# Designing a nanobody against a bacterial metal-dependent transcriptional regulator

Target sequence: MTPKREDYLKLIFELGGDEVKVNNKQIVSGLDVSAASVSEMISKLVKEDLVEHSPYQGVQLTEKGLKKASTLIRKHRIWEVFLVEHLNYTWND

Starting nanobody, numbered sequentially like the target: EVQLVESGGGVVQPGGSLRLSCVASRITVRYNNMAWYRQTPGNQRDWLATILTSGRILYADSVKGRFTVSRDNAKNTVYLQMNSLRPEDTALYYCRDMDYLYWGQGTLVTVSS

In silico complex, binder last:
Amino acid sequence: MTPKREDYLKLIFELGGDEVKVNNKQIVSGLDVSAASVSEMISKLVKEDLVEHSPYQGVQLTEKGLKKASTLIRKHRIWEVFLVEHLNYTWND
Amino acid sequence: EVQLVESGGGVVQPGGSLRLSCVASRITVRYNNMAWYRQTPGNQRDWLATILTSGRILYADSVKGRFTVSRDNAKNTVYLQMNSLRPEDTALYYCRDMDYLYWGQGTLVTVSS
Repeated sequence: MTPKREDYLKLIFELGGDEVKVNNKQIVSGLDVSAASVSEMISKLVKEDLVEHSPYQGVQLTEKGLKKASTLIRKHRIWEVFLVEHLNYTWND
Repeated sequence: EVQLVESGGGVVQPGGSLRLSCVASRITVRYNNMAWYRQTPGNQRDWLATILTSGRILYADSVKGRFTVSRDNAKNTVYLQMNSLRPEDTALYYCRDMDYLYWGQGTLVTVSS
């Protein structure tokens, strides 16, 4: 299964990418995808003004990117709470 | 009006260990991604680790194997266990809520002989 734009935005944010730059190596490891795939997706995210790319330092979320990542996290959170609290699902230790 | 209160910092010798605590109020650590950062004087903050609500933990390479994050949902607390401390680990350590983007005030860790 190929990670989508949303998976990249969420991971970059989870790695502190609104406050610090995230290098491509961290993204490769976090999503278990090739460096070429990461570079290609980063180019798309830059074109969409969701991240800024600094050569040799990595990427950081723009304000637009942060807003989108935050929305995705909160949407996932609503479903997670629903599954745990209302359908009696439990997370393993 | 989320509040995050870090504690457990202090002075420790190289090779020593410390356990930092981050007690949260007005959010529930069970349903918020939580992170640890640190900052040295004159430098930008460094990201150290994020614990996801699922329990998955992401670590920076610089601390992997030496630092461990854990969570106690009943106490609404996140921990950072720091082992094999080095002088380079001297910093102000911050807890951060990654859902609402609040920062704690920090707890100072000094590693020196």

All structures and outcomes here come from computation, so better or worse binding is a prediction, never a measurement.

## Trial 1: N33G + T53S + R56K

The binder's Asn33 (CDR1) hydrogen-bonds to target Arg77. In CDR2, Thr53 bonds to target Arg77 and Glu80, and Arg56 to the target's Gly30 backbone.

Modeling suggests that the binder gains affinity with these swaps, and the variant becomes the current lead. Gly33 grazes target Glu14, Ser53 hydrogen-bonds to it, and Lys56 reaches the target's Ser29 backbone and forms a salt bridge with Asp32. Smaller side chains may let CDR2 settle closer, though no swap can be credited alone.

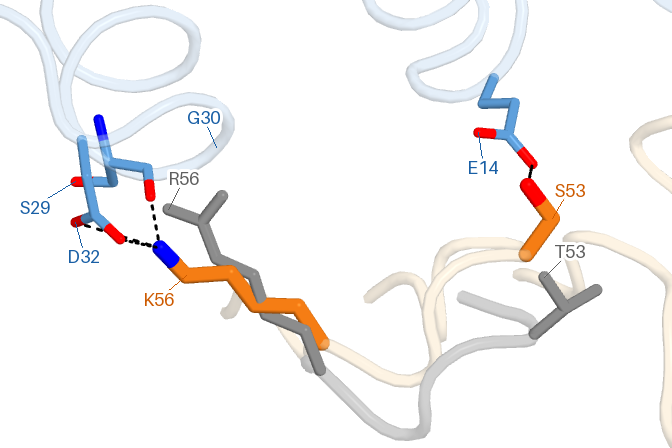
T53S and R56K near target Glu14, Ser29, Gly30 and Asp32, with old side chains gray (overlaid on the new pose), new ones orange and target residues blue. Each close-up shows one of several predicted models, with close polar atoms joined by dashes; the text follows the consensus of the predictions, so the two can differ.

## Trial 2: I27Q + M98K + Y100D

The binder's Ile27 (CDR1) has no stable contact. In CDR3, Met98 rests against target Glu14 and Tyr100 against target Arg74.

In this variant, the predicted hold on the target is much weaker. Gln27 and Asp100 make no lasting contact, while Lys98 touches target Glu14 and Ile73 but brings its positive charge near Arg77. Repulsion and lost packing probably both contribute.

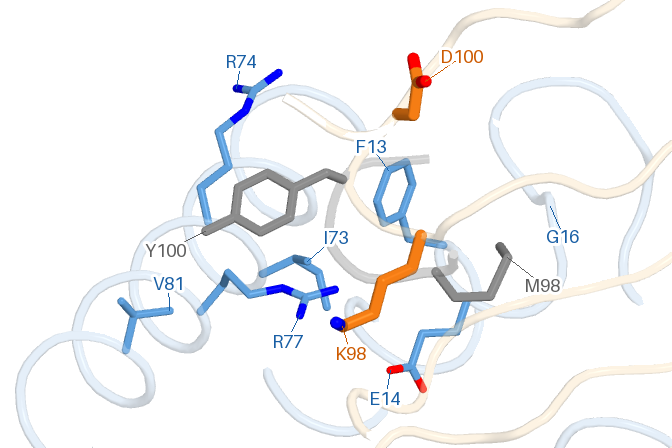
M98K and Y100D near target Glu14, Ile73, Arg74 and Arg77.

## Trial 3: T28P + M98P + Y100F

The binder's Thr28 (CDR1) has no stable contact, while Met98 and Tyr100 lie against target Glu14 and Arg74, respectively.

Predicted binding after these swaps is far worse than the current lead's. No reliable complex emerges, so contacts cannot explain the loss. Proline restricts the backbone and could distort either loop.

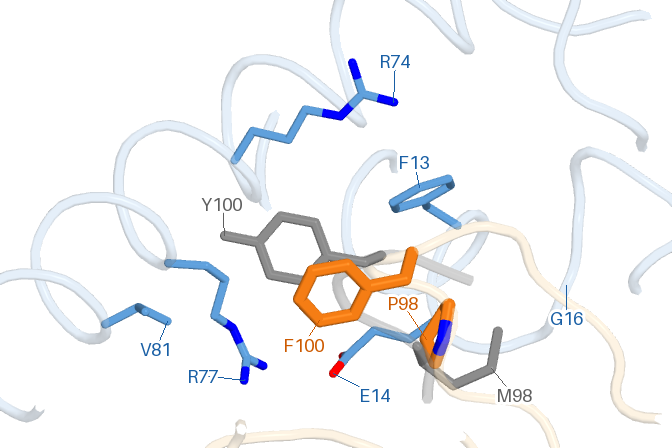
M98P and Y100F near target Glu14, Arg74 and Arg77.

## Trial 4: R26Q + G33K + T50S

The binder's Arg26 (CDR1) makes no lasting contact. Gly33 grazes target Glu14, and Thr50 (CDR2) brushes both Glu14 and Leu15.

These swaps sharply reduce predicted affinity, leaving the binder's placement uncertain. Lysine might complement target Glu14 in charge, yet be too long for a space that glycine occupies.

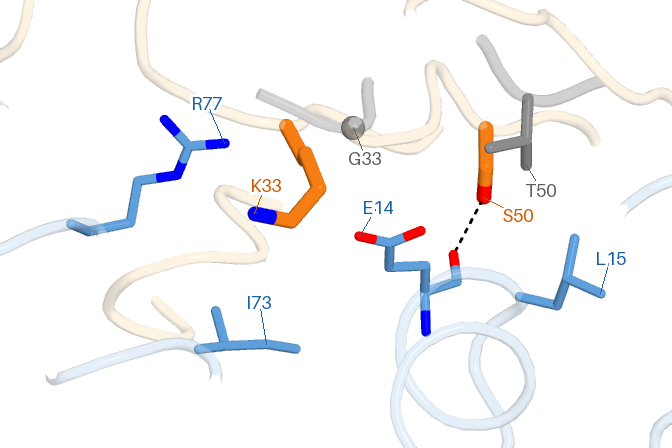
G33K and T50S near target Glu14, Leu15 and Arg77.

## Trial 5: Y31T + G33R + D99E

In CDR1, Tyr31 brushes target Glu80 and Gly33 target Glu14. Asp99 (CDR3) lies against target Ile73 and forms a salt bridge with Arg77, but sits near the like-charged Glu14.

Modeling suggests that the binder loses affinity. Thr31 has no stable contact, and Glu99 keeps the packing and salt bridge. Arg33 pairs with target Glu14, while the binder's Ser53 loses its backbone hydrogen bond to that residue. The new salt bridge may come at the expense of CDR2's fit.

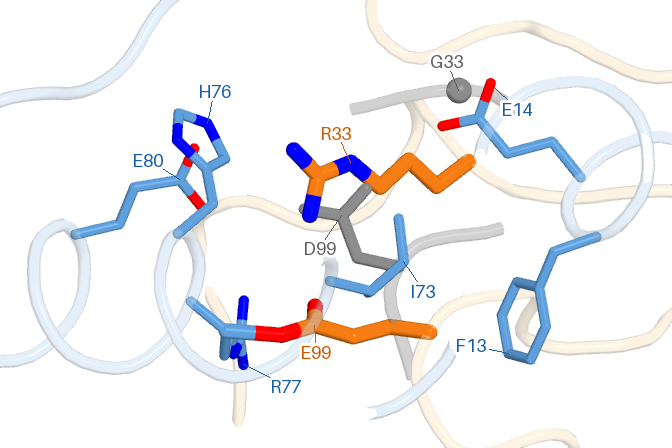
D99E and G33R near target Glu14, Ile73 and Arg77.

## Trial 6: T28H + K56Y + Y100W

The binder's Thr28 has no stable partner, Lys56 engages target Ser29 and Asp32, and Tyr100 rests on target Arg74.

In this variant, the modeled hold is far weaker, with no trustworthy arrangement to inspect. Tyrosine cannot reproduce lysine's salt bridge, but the other two new rings could also be responsible.

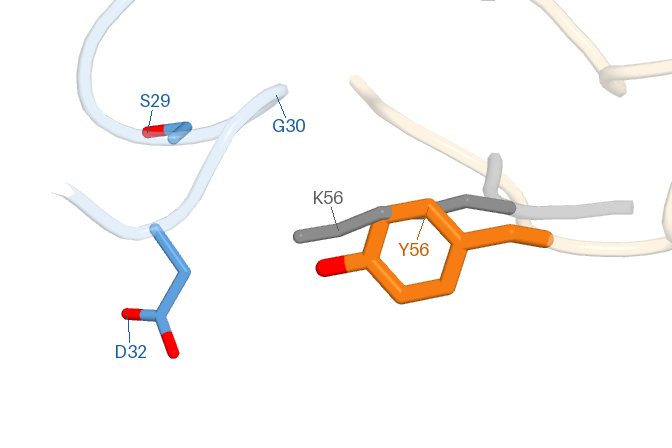
K56Y near target Ser29, Gly30 and Asp32.

## Trial 7: G33Q + L52F + L101I

The binder's Gly33 grazes target Glu14. Leu52 (CDR2) nestles against target Leu11 and Glu14, and Leu101 (CDR3) against target Phe13 and Asp18.

Computed binding falls far below the current lead's, and the complex is not reliably modeled. Added bulk at binder positions 33 and 52 could crowd target Glu14.

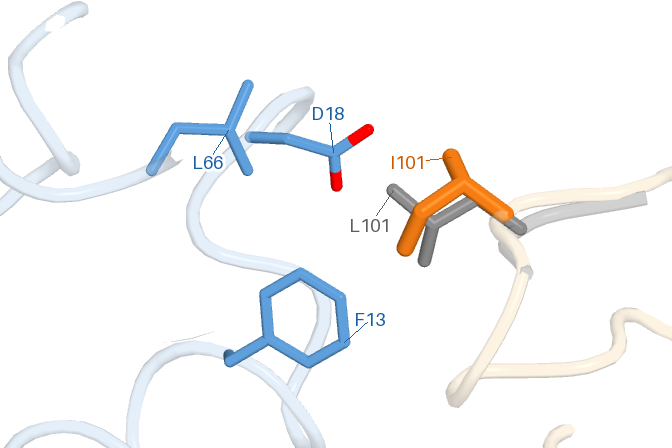
L101I, overlaid on the earlier design's pose, near target Phe13, Asp18 and Leu66.

## Trial 8: S53E

The binder's Ser53 hydrogen-bonds to target Glu14 through both backbone and side chain.

The S53E swap reduces predicted affinity. Glu53 gains a hydrogen bond to target His76, but loses the bonds to Glu14 and places a negative charge near both Glu14 and Glu80. This acidic patch likely prefers a small, neutral hydrogen-bond donor.

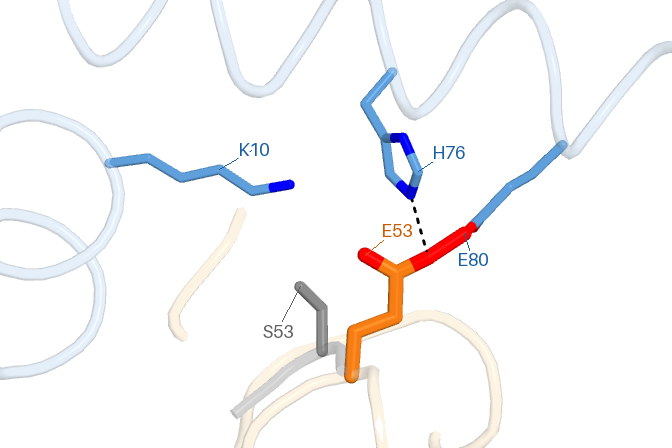
S53E, with the old binder overlaid on the new pose, near target Lys10, His76 and Glu80.

## Trial 9: N32Q

The binder's Asn32 (CDR1) only brushes target Arg77.

Modeling suggests that the binder roughly retains its affinity, and the current lead stays. Gln32 lightly touches target Glu14 and Arg77, and the binder's Arg96 gains a salt bridge with target Glu19. Lengthening a loosely engaged amide apparently matters little.

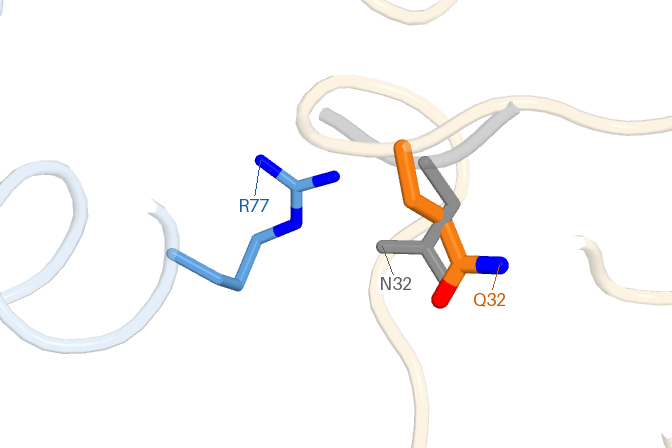
N32Q, with the old binder overlaid on the new pose, beside target Arg77.

## Trial 10: Y31N + N32R + Y100R

The binder's Tyr31 and Asn32 lightly touch target Glu80 and Arg77, respectively, while Tyr100 rests on target Arg74.

In this variant, the predicted hold is stronger, and it becomes the current lead. Asn31 grazes target Trp91, while Arg32 and Arg100 sit near target Arg77 and Arg74, respectively, despite sharing their charge. The binder's Asp99 is no longer close to target Glu14, which may relieve some repulsion. Otherwise, the contacts do not explain the gain.

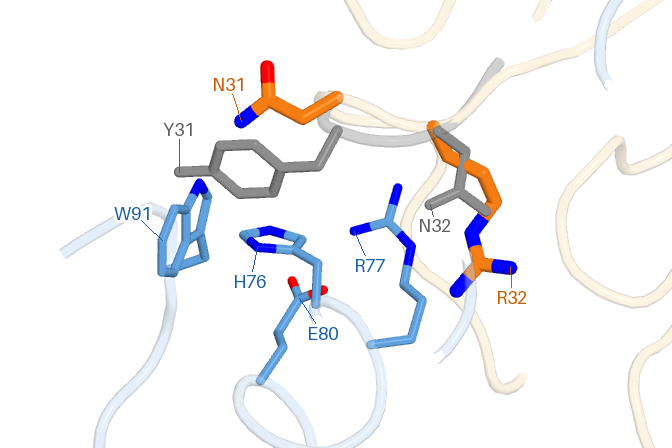
Y31N and N32R near target Arg77, Glu80 and Trp91.

## Trial 11: G33F + L52S + D99T

The binder's Gly33 and Leu52 meet target Glu14, with Leu52 also covering Leu11. Asp99 touches target Ile73 and pairs with Arg77.

Predicted binding is much worse than the current lead's, and no dependable binding mode appears. A ring at position 33 may crowd the interface, and serine at 52 gives up hydrophobic surface, but the effects cannot be separated.

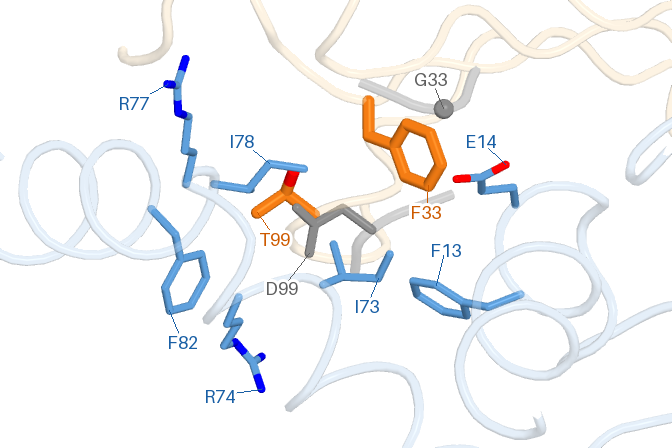
D99T and G33F near target Glu14, Ile73 and Arg77.

## Trial 12: L52I

The binder's Leu52 sits against target Leu11 and Glu14.

The L52I swap lowers predicted affinity. Ile52 touches the same residues, but contact with target Leu15 passes from the binder's framework Trp47 to Thr50. Branching nearer the backbone probably shifts the neighboring packing, suggesting that shape matters here as well as hydrophobicity.

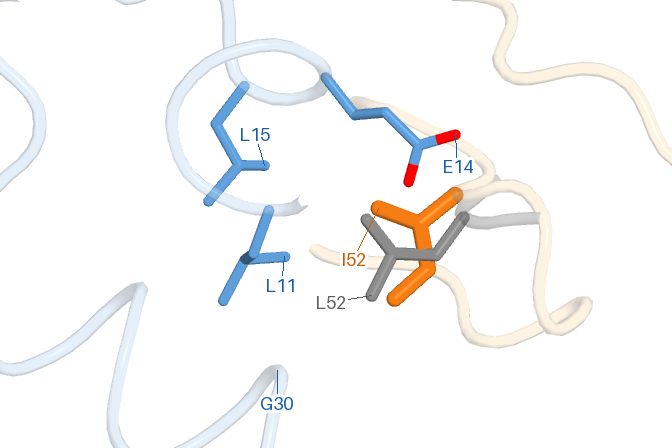
L52I near target Leu11, Glu14 and Leu15.

## Trial 13: R32Y

The binder's Arg32 lies near the like-charged target Arg77.

Modeling suggests that the binder loses a great deal of affinity. Yet Tyr32 lies against target Arg77 and hydrogen-bonds to Glu80 and the backbone of His76 and Arg77. The binder's Leu101 does lose contact with target Asp18, so the rigid ring may disturb the wider fit, but the contacts hardly account for so large a drop.

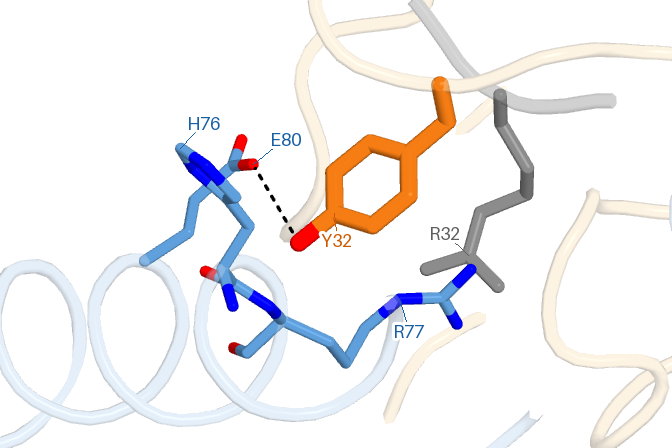
R32Y near target His76, Arg77 and Glu80.

## Trial 14: L52M + S53A + L101I

The binder's Leu52 covers target Leu11 and Glu14, Ser53 hydrogen-bonds to Glu14, and Leu101 rests on target Phe13 and Asp18.

In this variant, the computed hold is far weaker, and the binder cannot be placed with confidence. Alanine lacks the hydroxyl that bonds to target Glu14, and both leucine replacements alter packing shapes, so several causes are plausible.

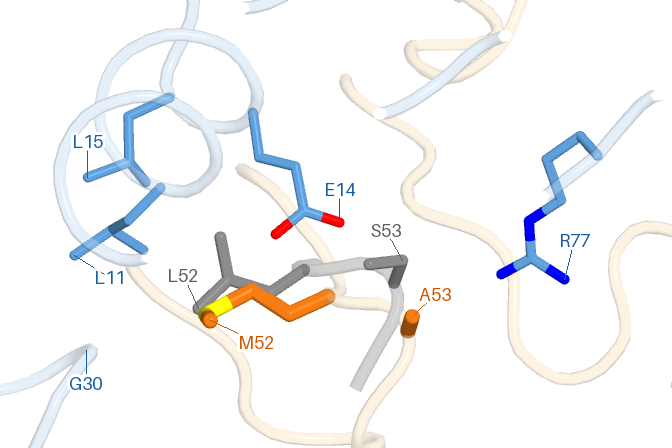
L52M and S53A near target Leu11, Glu14 and Leu15.

## Trial 15: D99V

The binder's Asp99 lies against target Ile73 and Arg77, forming a salt bridge with the latter.

Predicted binding after D99V is better than the current lead's, and the swap is carried forward. Val99 gives up the salt bridge and keeps the contact with target Ile73. A nonpolar side chain probably suits that neighbor better, and avoids the cost of stripping water from a charge.

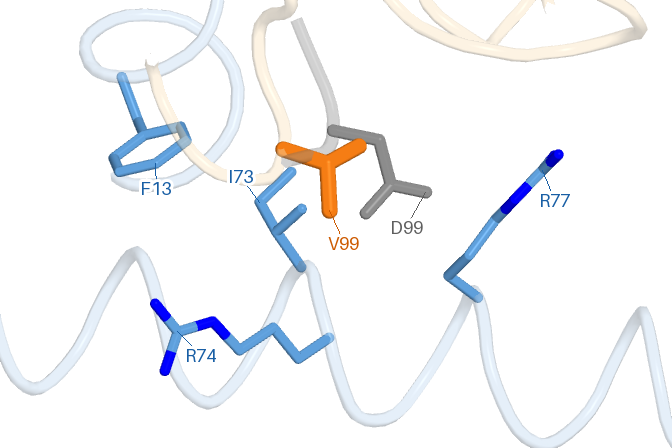
D99V near target Phe13, Ile73, Arg74 and Arg77.

## Trial 16: R30I + G33N + K56E

The binder's Arg30 (CDR1) hydrogen-bonds through its backbone to target Arg77. Gly33 grazes target Glu14, and Lys56 bonds to the target's Ser29 backbone.

These swaps greatly reduce predicted affinity and yield no credible complex. Glutamate cannot donate lysine's hydrogen bond and may repel target Asp32, while Asn33 restores bulk near target Glu14.

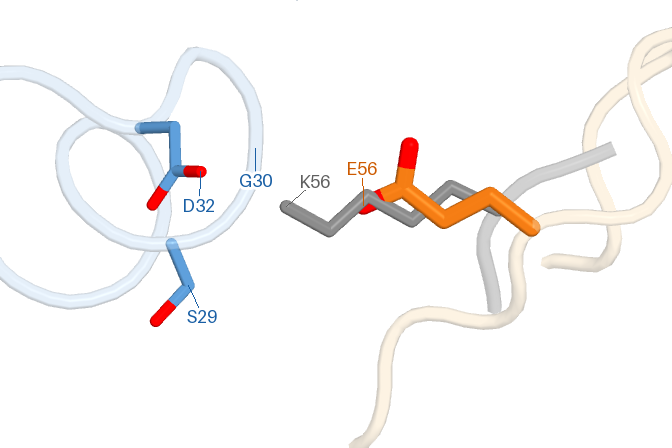
K56E, overlaid on the earlier design's pose, near target Ser29, Gly30 and Asp32.

## The final design

The best design comes from trial 15 and carries Y31N + N32R + N33G + T53S + R56K + D99V + Y100R. Its interface is confidently modeled, and its predicted binding is far better than the starting nanobody's.

Final sequence: EVQLVESGGGVVQPGGSLRLSCVASRITVRNRGMAWYRQTPGNQRDWLATILSSGKILYADSVKGRFTVSRDNAKNTVYLQMNSLRPEDTALYYCRDMVRLYWGQGTLVTVSS

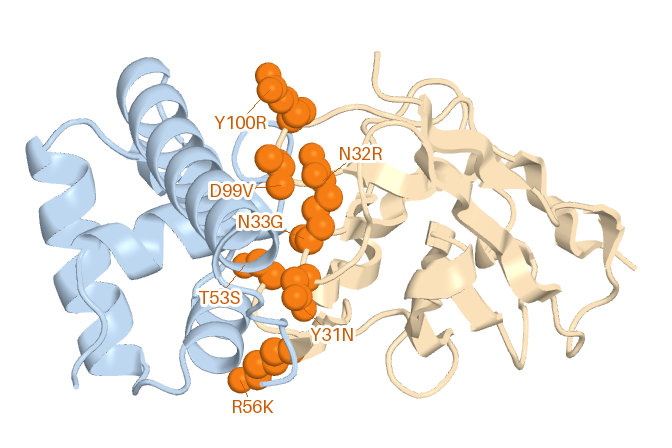
The whole final complex, with the target pale blue, the binder pale orange and side chains that differ from the start as orange spheres.

## What this target wants from a binder

Around target Leu11, Glu14 and Leu15, the predictions favor a close fit: leucine at binder position 52, a small hydrogen-bond donor such as serine at 53, and hydrophobic support from Trp47, Leu58 and Met98. Glycine appears best at 33, although every alternative comes with other swaps. Lysine at 56 supplies a donor for the target's Ser29 backbone.

Target Arg77 is held by the CDR1 backbone at positions 28, 30 and 31, with arginine favored over tyrosine at 32. CDR3 does best with a small nonpolar residue at 99 against target Ile73, and retains Leu101 against target Phe13. Salt bridges link binder Arg96 to target Asp18 and binder Asp61 to target Lys25.

The predictions argue against an acid at binder position 53, isoleucine at 52, tyrosine at 32 and probably bulk at 33. They also warn against judging a swap by its polar contacts alone, since a design can gain hydrogen bonds and fare worse, or lose a salt bridge and fare better.